# Side-chain replacements in a minibinder against a GIY-YIG domain protein

The target is a GIY-YIG domain-containing protein from Bacteroidota.

Target sequence: MLPKITFEIVTLKWQSLKYTEVGDACGVYQVYGTSPLYGIDTLLYIGRSINPKARLKDHFEFTEGALGRQPNKSCRFAEVAGELIEIVEATLIAMYKPSFNIAGLNNVEYKAKERAIYIQNHGERGMLNYENTNYYFLKPELQGKI

Starting binder sequence: HRSAAKREAKLRMRRLFRFLDWFFRFVRRDGDAAAGRITRRFQRRQRRLYRRYDRLIDRADDAGVDAVLDEYTRRANDLFREFQEELDAHQ

Folding the sequences together gives this model.
Amino acid sequence: MLPKITFEIVTLKWQSLKYTEVGDACGVYQVYGTSPLYGIDTLLYIGRSINPKARLKDHFEFTEGALGRQPNKSCRFAEVAGELIEIVEATLIAMYKPSFNIAGLNNVEYKAKERAIYIQNHGERGMLNYENTNYYFLKPELQGKI
Amino acid sequence: HRSAAKREAKLRMRRLFRFLDWFFRFVRRDGDAAAGRITRRFQRRQRRLYRRYDRLIDRADDAGVDAVLDEYTRRANDLFREFQEELDAHQ
Repeated sequence: MLPKITFEIVTLKWQSLKYTEVGDACGVYQVYGTSPLYGIDTLLYIGRSINPKARLKDHFEFTEGALGRQPNKSCRFAEVAGELIEIVEATLIAMYKPSFNIAGLNNVEYKAKERAIYIQNHGERGMLNYENTNYYFLKPELQGKI
Repeated sequence: HRSAAKREAKLRMRRLFRFLDWFFRFVRRDGDAAAGRITRRFQRRQRRLYRRYDRLIDRADDAGVDAVLDEYTRRANDLFREFQEELDAHQ
């Protein structure tokens, strides 16, 4: 009997917006700014939210926090269905390891156990590649029964 | 004559198709004969879909390329979901 494997193709249509112009739809976002290590216009943080307008406002306006104090910030937003925002975020964080995503770095293997995804990055995708997948995190799980 | 938009669209389509084709080969390796027959049928359907949309990209103008790519992606996803449903029904 084959193990059940769920797979989803997810298209992200990235839009460069002022953080105040991001709407209420569920989605994922990228925050760019000046990095202490890498200079201007660096990918600092990837996140997800069911309320991205409020979340990005927090990121940009709480200037006492590590991310909030970085200068020259901008964001990109892509709408994605609420049931996918966690696995999409995890996949992107694992691939790009933005320096301000410290708390979430290690769990993409765990989330990948349940669902394979293939992400296509369209529009104003910033530094993201054309596609991302969590497949290589699934490979040990898929091989283990022989 | 091939525009940058067409080249990008073909690259995206080829990468998606190759990823799905790899996934089918994995399922065939680990499945029984019935699963193998289902998988091979859907592998051929995905390949036919890819070839059709590759030709449609060639004929599109730059304004139409994104729509062709979006339609290919949607149909490839729908076809893969159909495969998963059929495979689940056989197990």

All structures and outcomes below are computed predictions, evaluated at the binding interface, rather than measurements.

## 1. R2→L

Binder R2, in the N-terminal loop, has no persistent contact with the target. In this binder, R2→L is predicted to leave binding essentially unaltered. Leucine also stays clear of the target, which probably explains the indifference. The starting design remains the baseline.

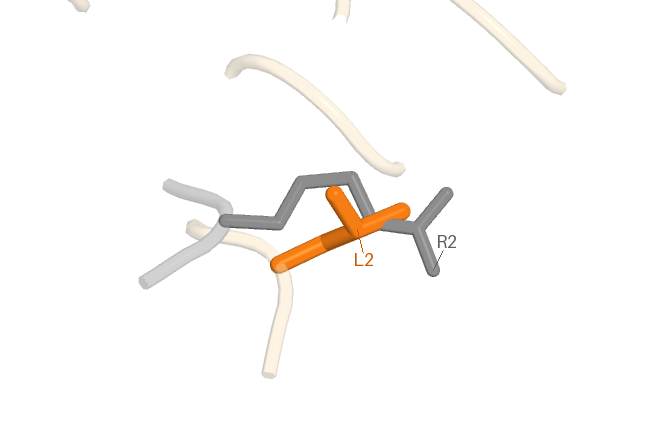
R2→L, with no target residue near enough to draw; close-ups show old side chains in gray, new ones in orange and target residues in blue. Throughout, dashed lines are the polar contacts of just the one model drawn; a bond that most other predictions lack is treated as absent in the text.

## 2. E8→F/R15→K/F23→I/D88→S

On binder helix 1, E8 rests against target Y130, R15 forms a salt bridge with target E131, and F23 touches target I5. On helix 3, D88 grazes target K4. Our model suggests that these replacements hinder recognition of the target. The candidate has no reliable placement, so contacts cannot identify the cause. It is set aside.

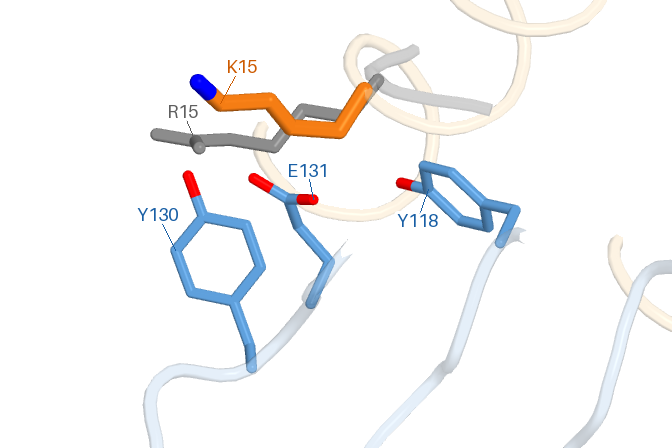
R15→K with target Y118, Y130 and E131.

## 3. N77→Q

Binder N77, on helix 3, lies against I9 in a target strand. The N77→Q variant is predicted to gain affinity. Glutamine touches the same residue, and its extra methylene may fit the hydrophobic side chain better while preserving the amide. This candidate becomes the baseline.

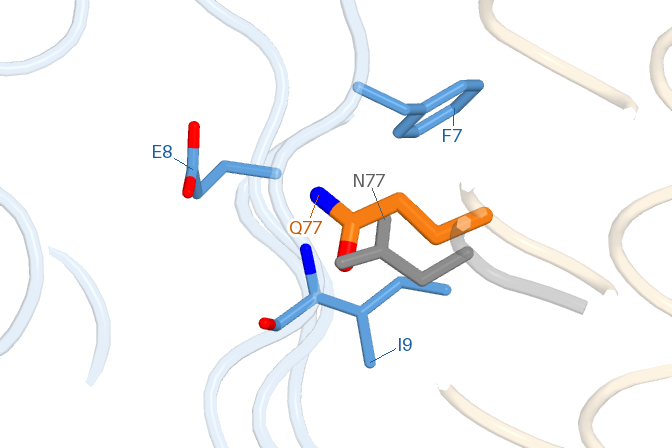
N77→Q with target F7, E8 and I9.

## 4. L11→I

Binder L11, on helix 1, contacts Y130 in a target loop. In the model, L11→I basically leaves binding as it was. Isoleucine keeps the contact, suggesting that either aliphatic shape suits the ring, and binder W22 now reaches target L142. The baseline is unchanged.

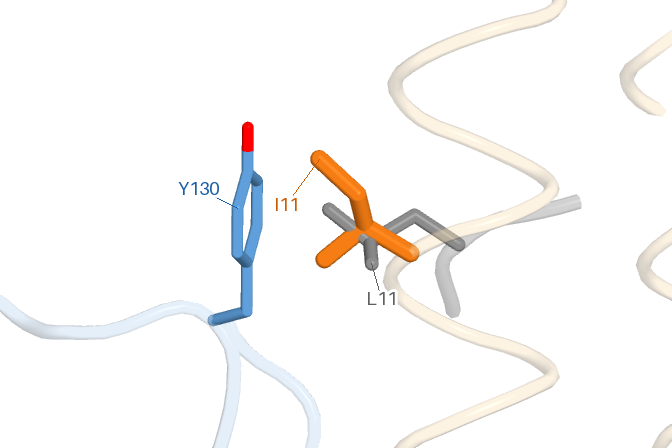
L11→I with target Y130.

## 5. L11→I/W22→M/F80→M/F83→Y

On binder helix 1, L11 touches target Y130 and W22 touches target Y135. On helix 3, F80 meets target F7, while F83 has no lasting target contact. Carrying these replacements, the binder is predicted to be stronger than the baseline, and all are carried forward.

Binder I11 and M80 keep their partners, M22 lies against target Y136, and Y83 stays free. Binder Q77 adds a hydrogen bond to the target I9 backbone, and binder V27 engages target L2 as binder Q91 loses its packing there. Flexible methionines may fit the target's rings better. L11→I is neutral alone, but the other contributions cannot be separated.

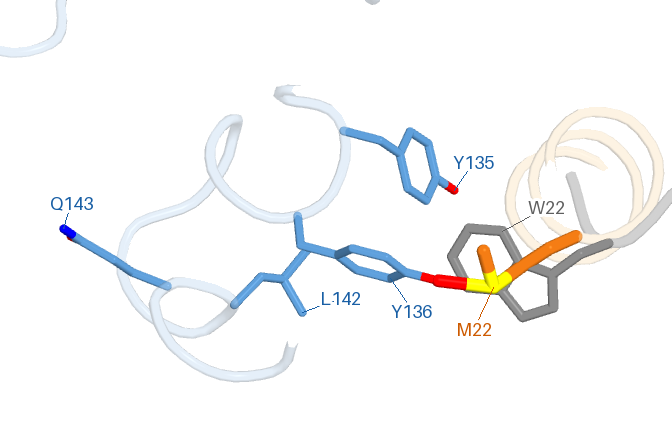
W22→M with target Y135, Y136, L142 and Q143.

## 6. L16→W/Q77→M/Q84→S/L87→M

Binder L16, on helix 1, sits against target I9 and Y118, with a backbone hydrogen bond to the latter. On helix 3, Q77 and Q84 hydrogen-bond to the backbone of target I9 and I5, respectively, and L87 touches target L2. The predicted consequence for complex formation is a large loss. No dependable complex emerges. Tryptophan may crowd the strand surface, and the loss of both amides may also contribute. The baseline stands.

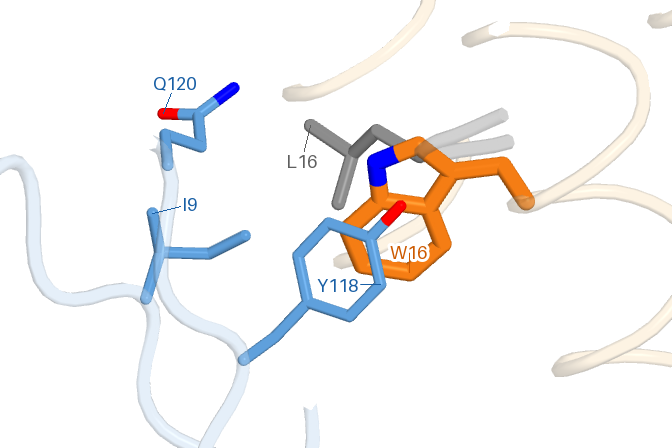
L16→W with target I9, Y118 and Q120.

## 7. L69→Q

Binder L69, on helix 3, only brushes target H122. In this binder, L69→Q does not appreciably alter predicted binding. Glutamine contacts and hydrogen-bonds to that histidine, and binder T73 gains a hydrogen bond to target Q120. However, binder R12 loses its bond to the target Y130 backbone, and other contacts shift, so gains and losses may cancel. The replacement is not retained.

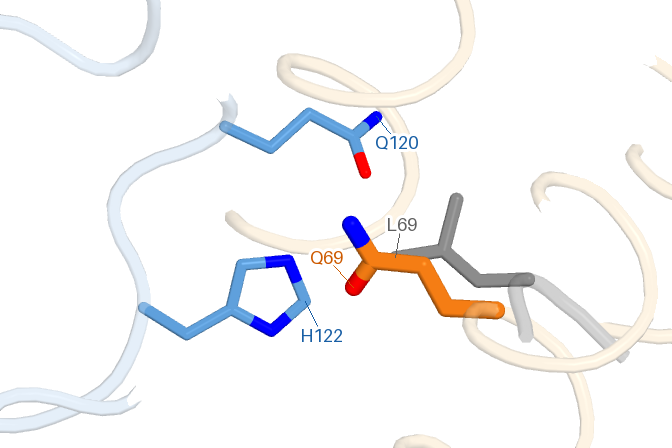
L69→Q with target Q120 and H122.

## 8. F23→L

Binder F23, on helix 1, lies against target I5 and Y135. Our model suggests that F23→L enhances recognition of the target. Leucine keeps both partners and adds target F7, although binder Q77 loses its hydrogen bond to the target I9 backbone. The smaller side chain may settle more readily into this hydrophobic patch. This candidate becomes the baseline.

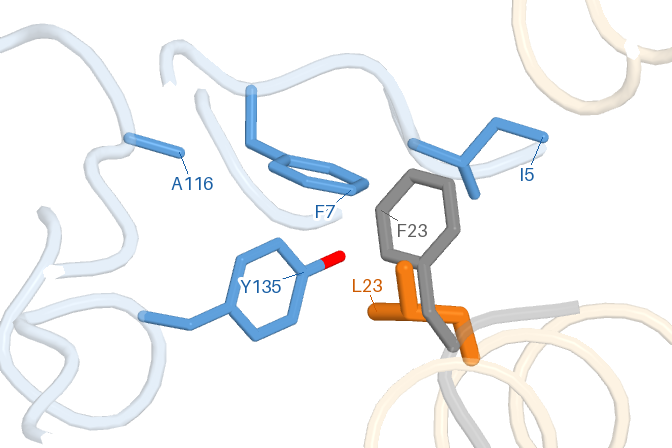
F23→L with target I5, F7, A116 and Y135.

## 9. R12→I/F26→K

Binder R12, on helix 1, touches target H122 and Y130 and hydrogen-bonds to the backbone of target N121 and Y130, but lies near the like-charged target R125. Binder F26, further along the helix, rests on target Y135. The R12→I/F26→K variant gains predicted affinity and becomes the baseline.

Binder I12 fits against target Q120, H122 and Y130, while binder K26 hydrogen-bonds to target Y135 and touches G144. Binder D66 gains a salt bridge with target K13 and a hydrogen bond to H122. Relief of charge repulsion may outweigh the arginine's lost hydrogen bonds, but neither replacement is tested alone.

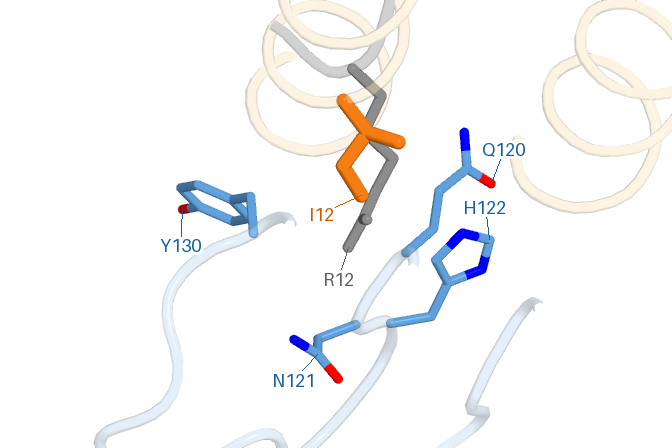
R12→I with target Q120, N121, H122 and Y130.

## 10. R15→G

Binder R15, on helix 1, forms a salt bridge with target E131 and a backbone hydrogen bond with target Y118. The predicted effect of R15→G is to leave binding much as it was. Glycine keeps the backbone bond but loses the salt bridge, and the bridge from binder D66 to target K13 also disappears. These ion pairs may contribute little, perhaps because water competes for them. The baseline keeps R15.

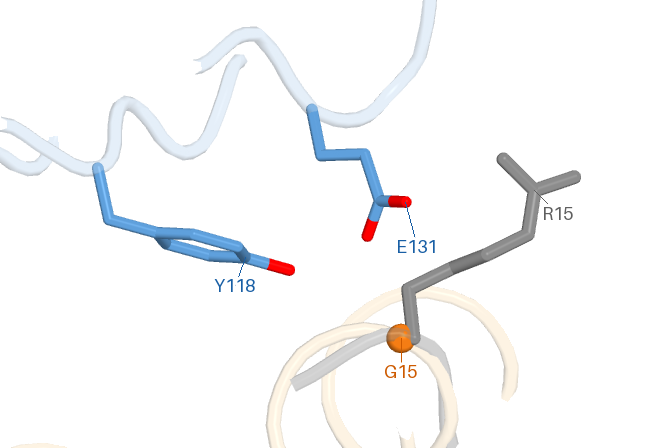
R15→G with target Y118 and E131.

## 11. K26→R/Y83→W

Binder K26 hydrogen-bonds to target Y135 and touches G144, while binder Y83, on helix 3, now meets the target's terminal I146. Carrying K26→R/Y83→W, the binder is expected to be about as strong as the baseline. Arginine keeps the hydrogen bond but lies against the like-charged target K145. Tryptophan only skims target I5, and binder M80 regains contact with target F7. These shifts may offset one another, and neither replacement is kept.

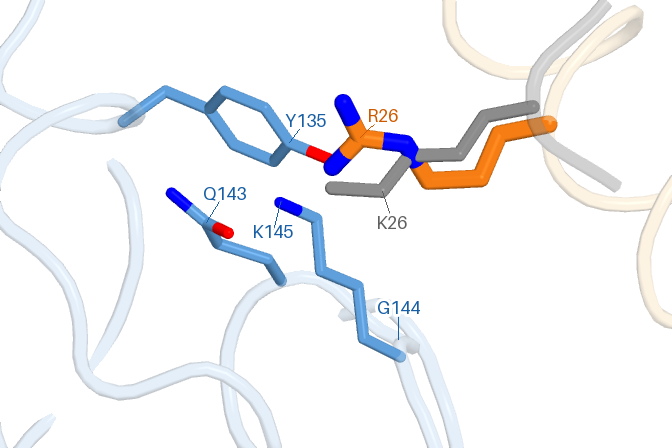
K26→R with target Y135, Q143, G144 and K145.

## 12. E8→K/Y83→W

Binder E8 rests against target Y130, and binder Y83 against target I146. The modelled consequence for complex formation is a loss. Lysine still touches target Y130, tryptophan finds no stable partner, and binder D66 loses its bonds to target K13 and H122. Because Y83→W is tolerated in candidate 11, charge reversal at position 8 is the likelier cause. The baseline stands.

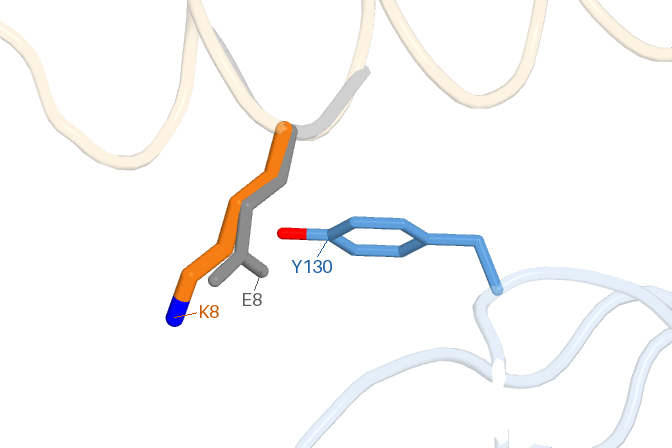
E8→K with target Y130.

## 13. K26→R

Binder K26, which hydrogen-bonds to target Y135 and touches G144, is now replaced alone. In this binder, K26→R is computed to make little difference to binding. Arginine preserves the hydrogen bond and lies against the tyrosine, so the two long, basic side chains appear interchangeable. The baseline keeps lysine.

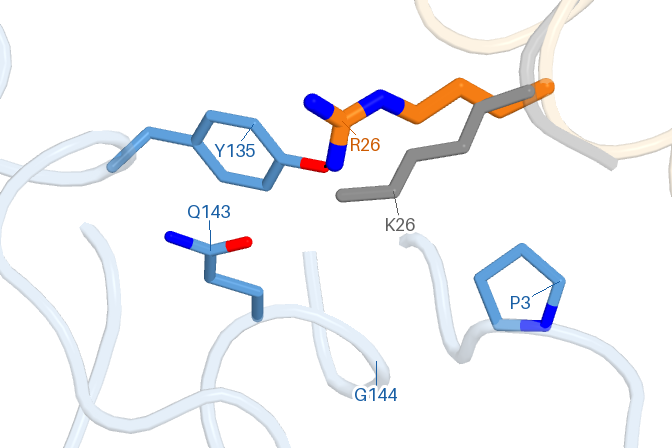
K26→R with target P3, Y135, Q143 and G144.

## 14. I12→V/L23→M/Q84→L/L87→F

Binder I12 touches target Q120, H122 and Y130, and binder L23 now touches target Y135 and I146. On helix 3, Q84 hydrogen-bonds to the target I146 backbone, while L87 grazes that residue. Our model suggests that this combination hinders recognition, and it is not kept.

Valine no longer reaches target Y130, and methionine adds target F7. Leucine touches target T6 and I146 without the hydrogen bond, while phenylalanine only brushes target K145. Binder D66 loses its bonds, and binder Q77 trades packing for hydrogen bonds to the target backbone. The shorter residue at 12 and the missing amide at 84 are plausible causes, but neither is isolated.

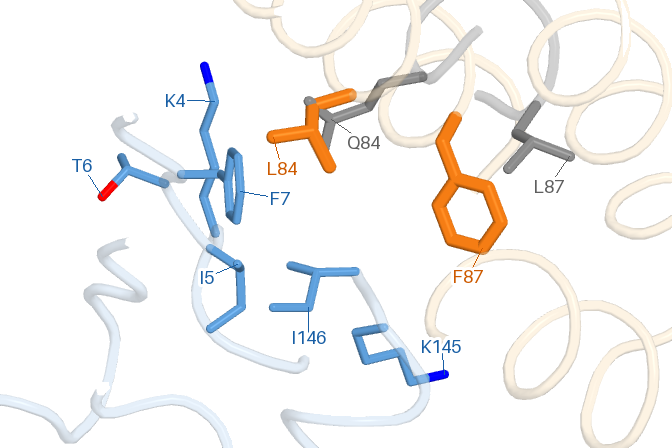
Q84→L and L87→F with target K4, I5, T6, F7, K145 and I146.

## 15. I12→V/L16→F/L20→P/K26→H

Along binder helix 1, I12 meets target Q120, H122 and Y130, L16 meets target I9 and Y118, L20 meets target F7, and K26 hydrogen-bonds to target Y135. This variant loses much of its predicted affinity. Its position on the target is uncertain. Proline may distort the main binding helix and phenylalanine may crowd position 16, though the effects cannot be separated. The baseline is unchanged.

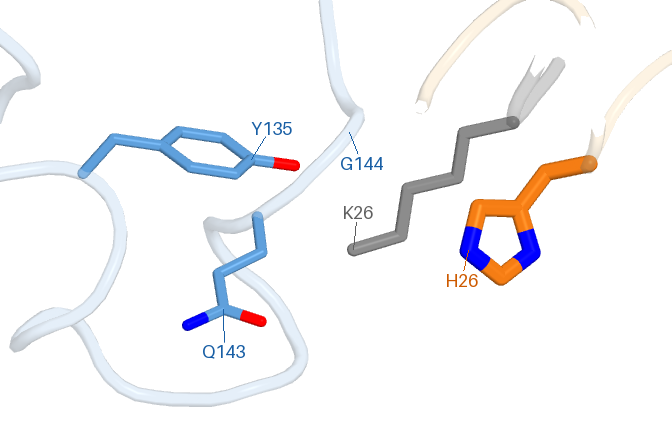
K26→H, overlaid on the baseline's pose, with target Y135, Q143 and G144.

## 16. E8→R/M22→L/L23→F/Q77→L

Binder E8 contacts target Y130, M22 contacts target Y135 and Y136, L23 contacts target Y135 and I146, and Q77 contacts target I9. Together, these replacements sharply reduce modelled binding. No reliable arrangement is found. Reversing the charge at 8 and undoing the favorable F23→L are both plausible contributors. The candidate is dropped.

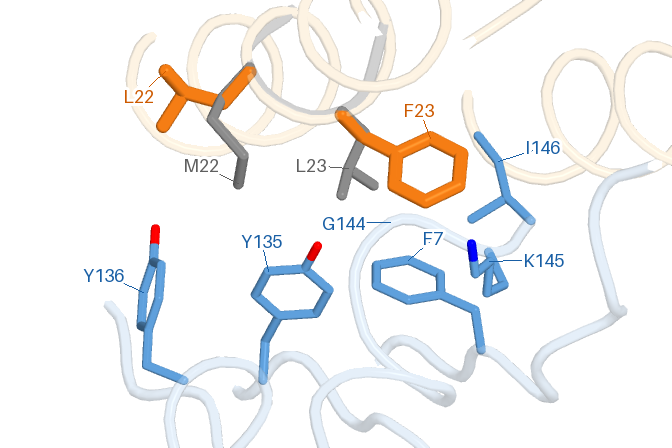
L23→F and M22→L, overlaid on the baseline's pose, with target F7, Y135, Y136, G144, K145 and I146.

## 17. E8→Y

Binder E8, which lies against target Y130, is replaced alone. Carrying E8→Y, the binder is predicted to be weaker than the baseline. Tyrosine keeps that contact, but binder D66 loses its bonds to target K13 and H122, as in candidate 12. Glutamate may help position this end of the binder, although its own contact does not explain the preference. E8 is retained.

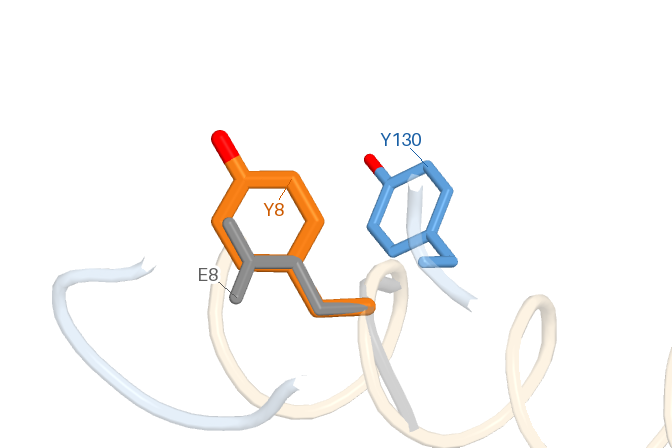
E8→Y with target Y130.

## 18. K26→M

Binder K26 offers target Y135 a hydrogen bond and touches target G144. For K26→M, the predicted consequence for complex formation is negligible. Methionine lies against the tyrosine without that bond, suggesting that neither the bond nor the charge is essential. Binder Q84 gains contact with target T6, and binder D66 loses its bond to target H122. The baseline stands.

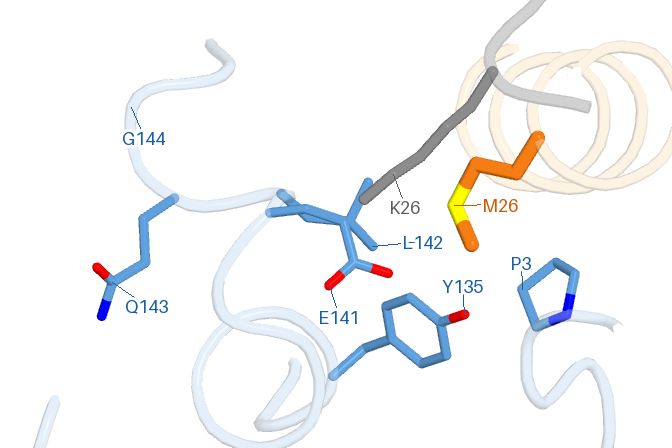
K26→M with target P3, Y135, E141, L142, Q143 and G144.

## 19. E8→D/L16→Q/L23→M/Q77→R

Binder E8 touches target Y130, L16 touches target I9 and Y118, L23 touches target Y135 and I146, and Q77 touches target I9. In this binder, the combination greatly reduces predicted binding. The model cannot place the candidate with confidence. Polar and charged groups beside hydrophobic target I9 may be costly, but no single replacement can be blamed. None is kept.

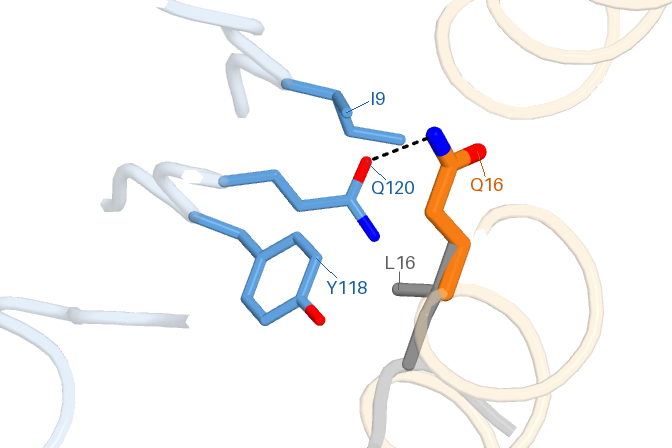
L16→Q, overlaid on the baseline's pose, with target I9, Y118 and Q120.

## Final design and target preferences

Candidate 9 is the best design overall, carrying L11→I/R12→I/W22→M/F23→L/F26→K/N77→Q/F80→M/F83→Y. It is predicted to bind far better than the starting design, with a confidently modelled interface.

Final binder sequence: HRSAAKREAKIIMRRLFRFLDMLFRKVRRDGDAAAGRITRRFQRRQRRLYRRYDRLIDRADDAGVDAVLDEYTRRAQDLMREYQEELDAHQ

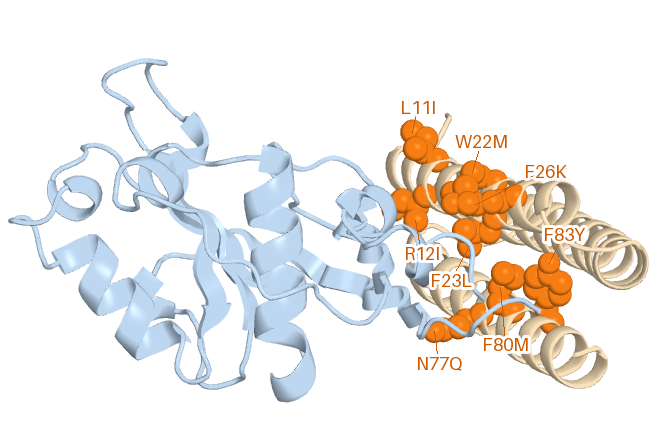
The final complex, with the target in pale blue, the binder in pale orange and side chains that differ from the start as orange spheres.

The predictions favor a largely hydrophobic face on binder helix 1. Binder L16, F19 and L20 cover target F7, I9 and Y118, while I11 and I12 meet target Y130 and M22 and L23 meet target Y135. Moderate size seems to suit this face: leucine outperforms phenylalanine at 23, and isoleucine at 12 and methionine at 22 belong to favorable combinations. Binder position 8 favors glutamate, whereas 26 accepts lysine, arginine or methionine, and 15 tolerates losing its salt bridge.

On binder helix 3, the predictions favor glutamine over asparagine at 77, against target I9. Polar residues complete the modelled interface, with binder D66 and D70 paired with target K13, T73 bonded to target Q120, and Q84 bonded to the target I146 backbone.

The predictions argue against aromatic or basic residues at binder position 8. They also caution against bulky or polar replacements for L16 and proline within helix 1, although that evidence comes only from combined replacements. An added hydrogen bond, as at binder position 69, need not improve predicted binding.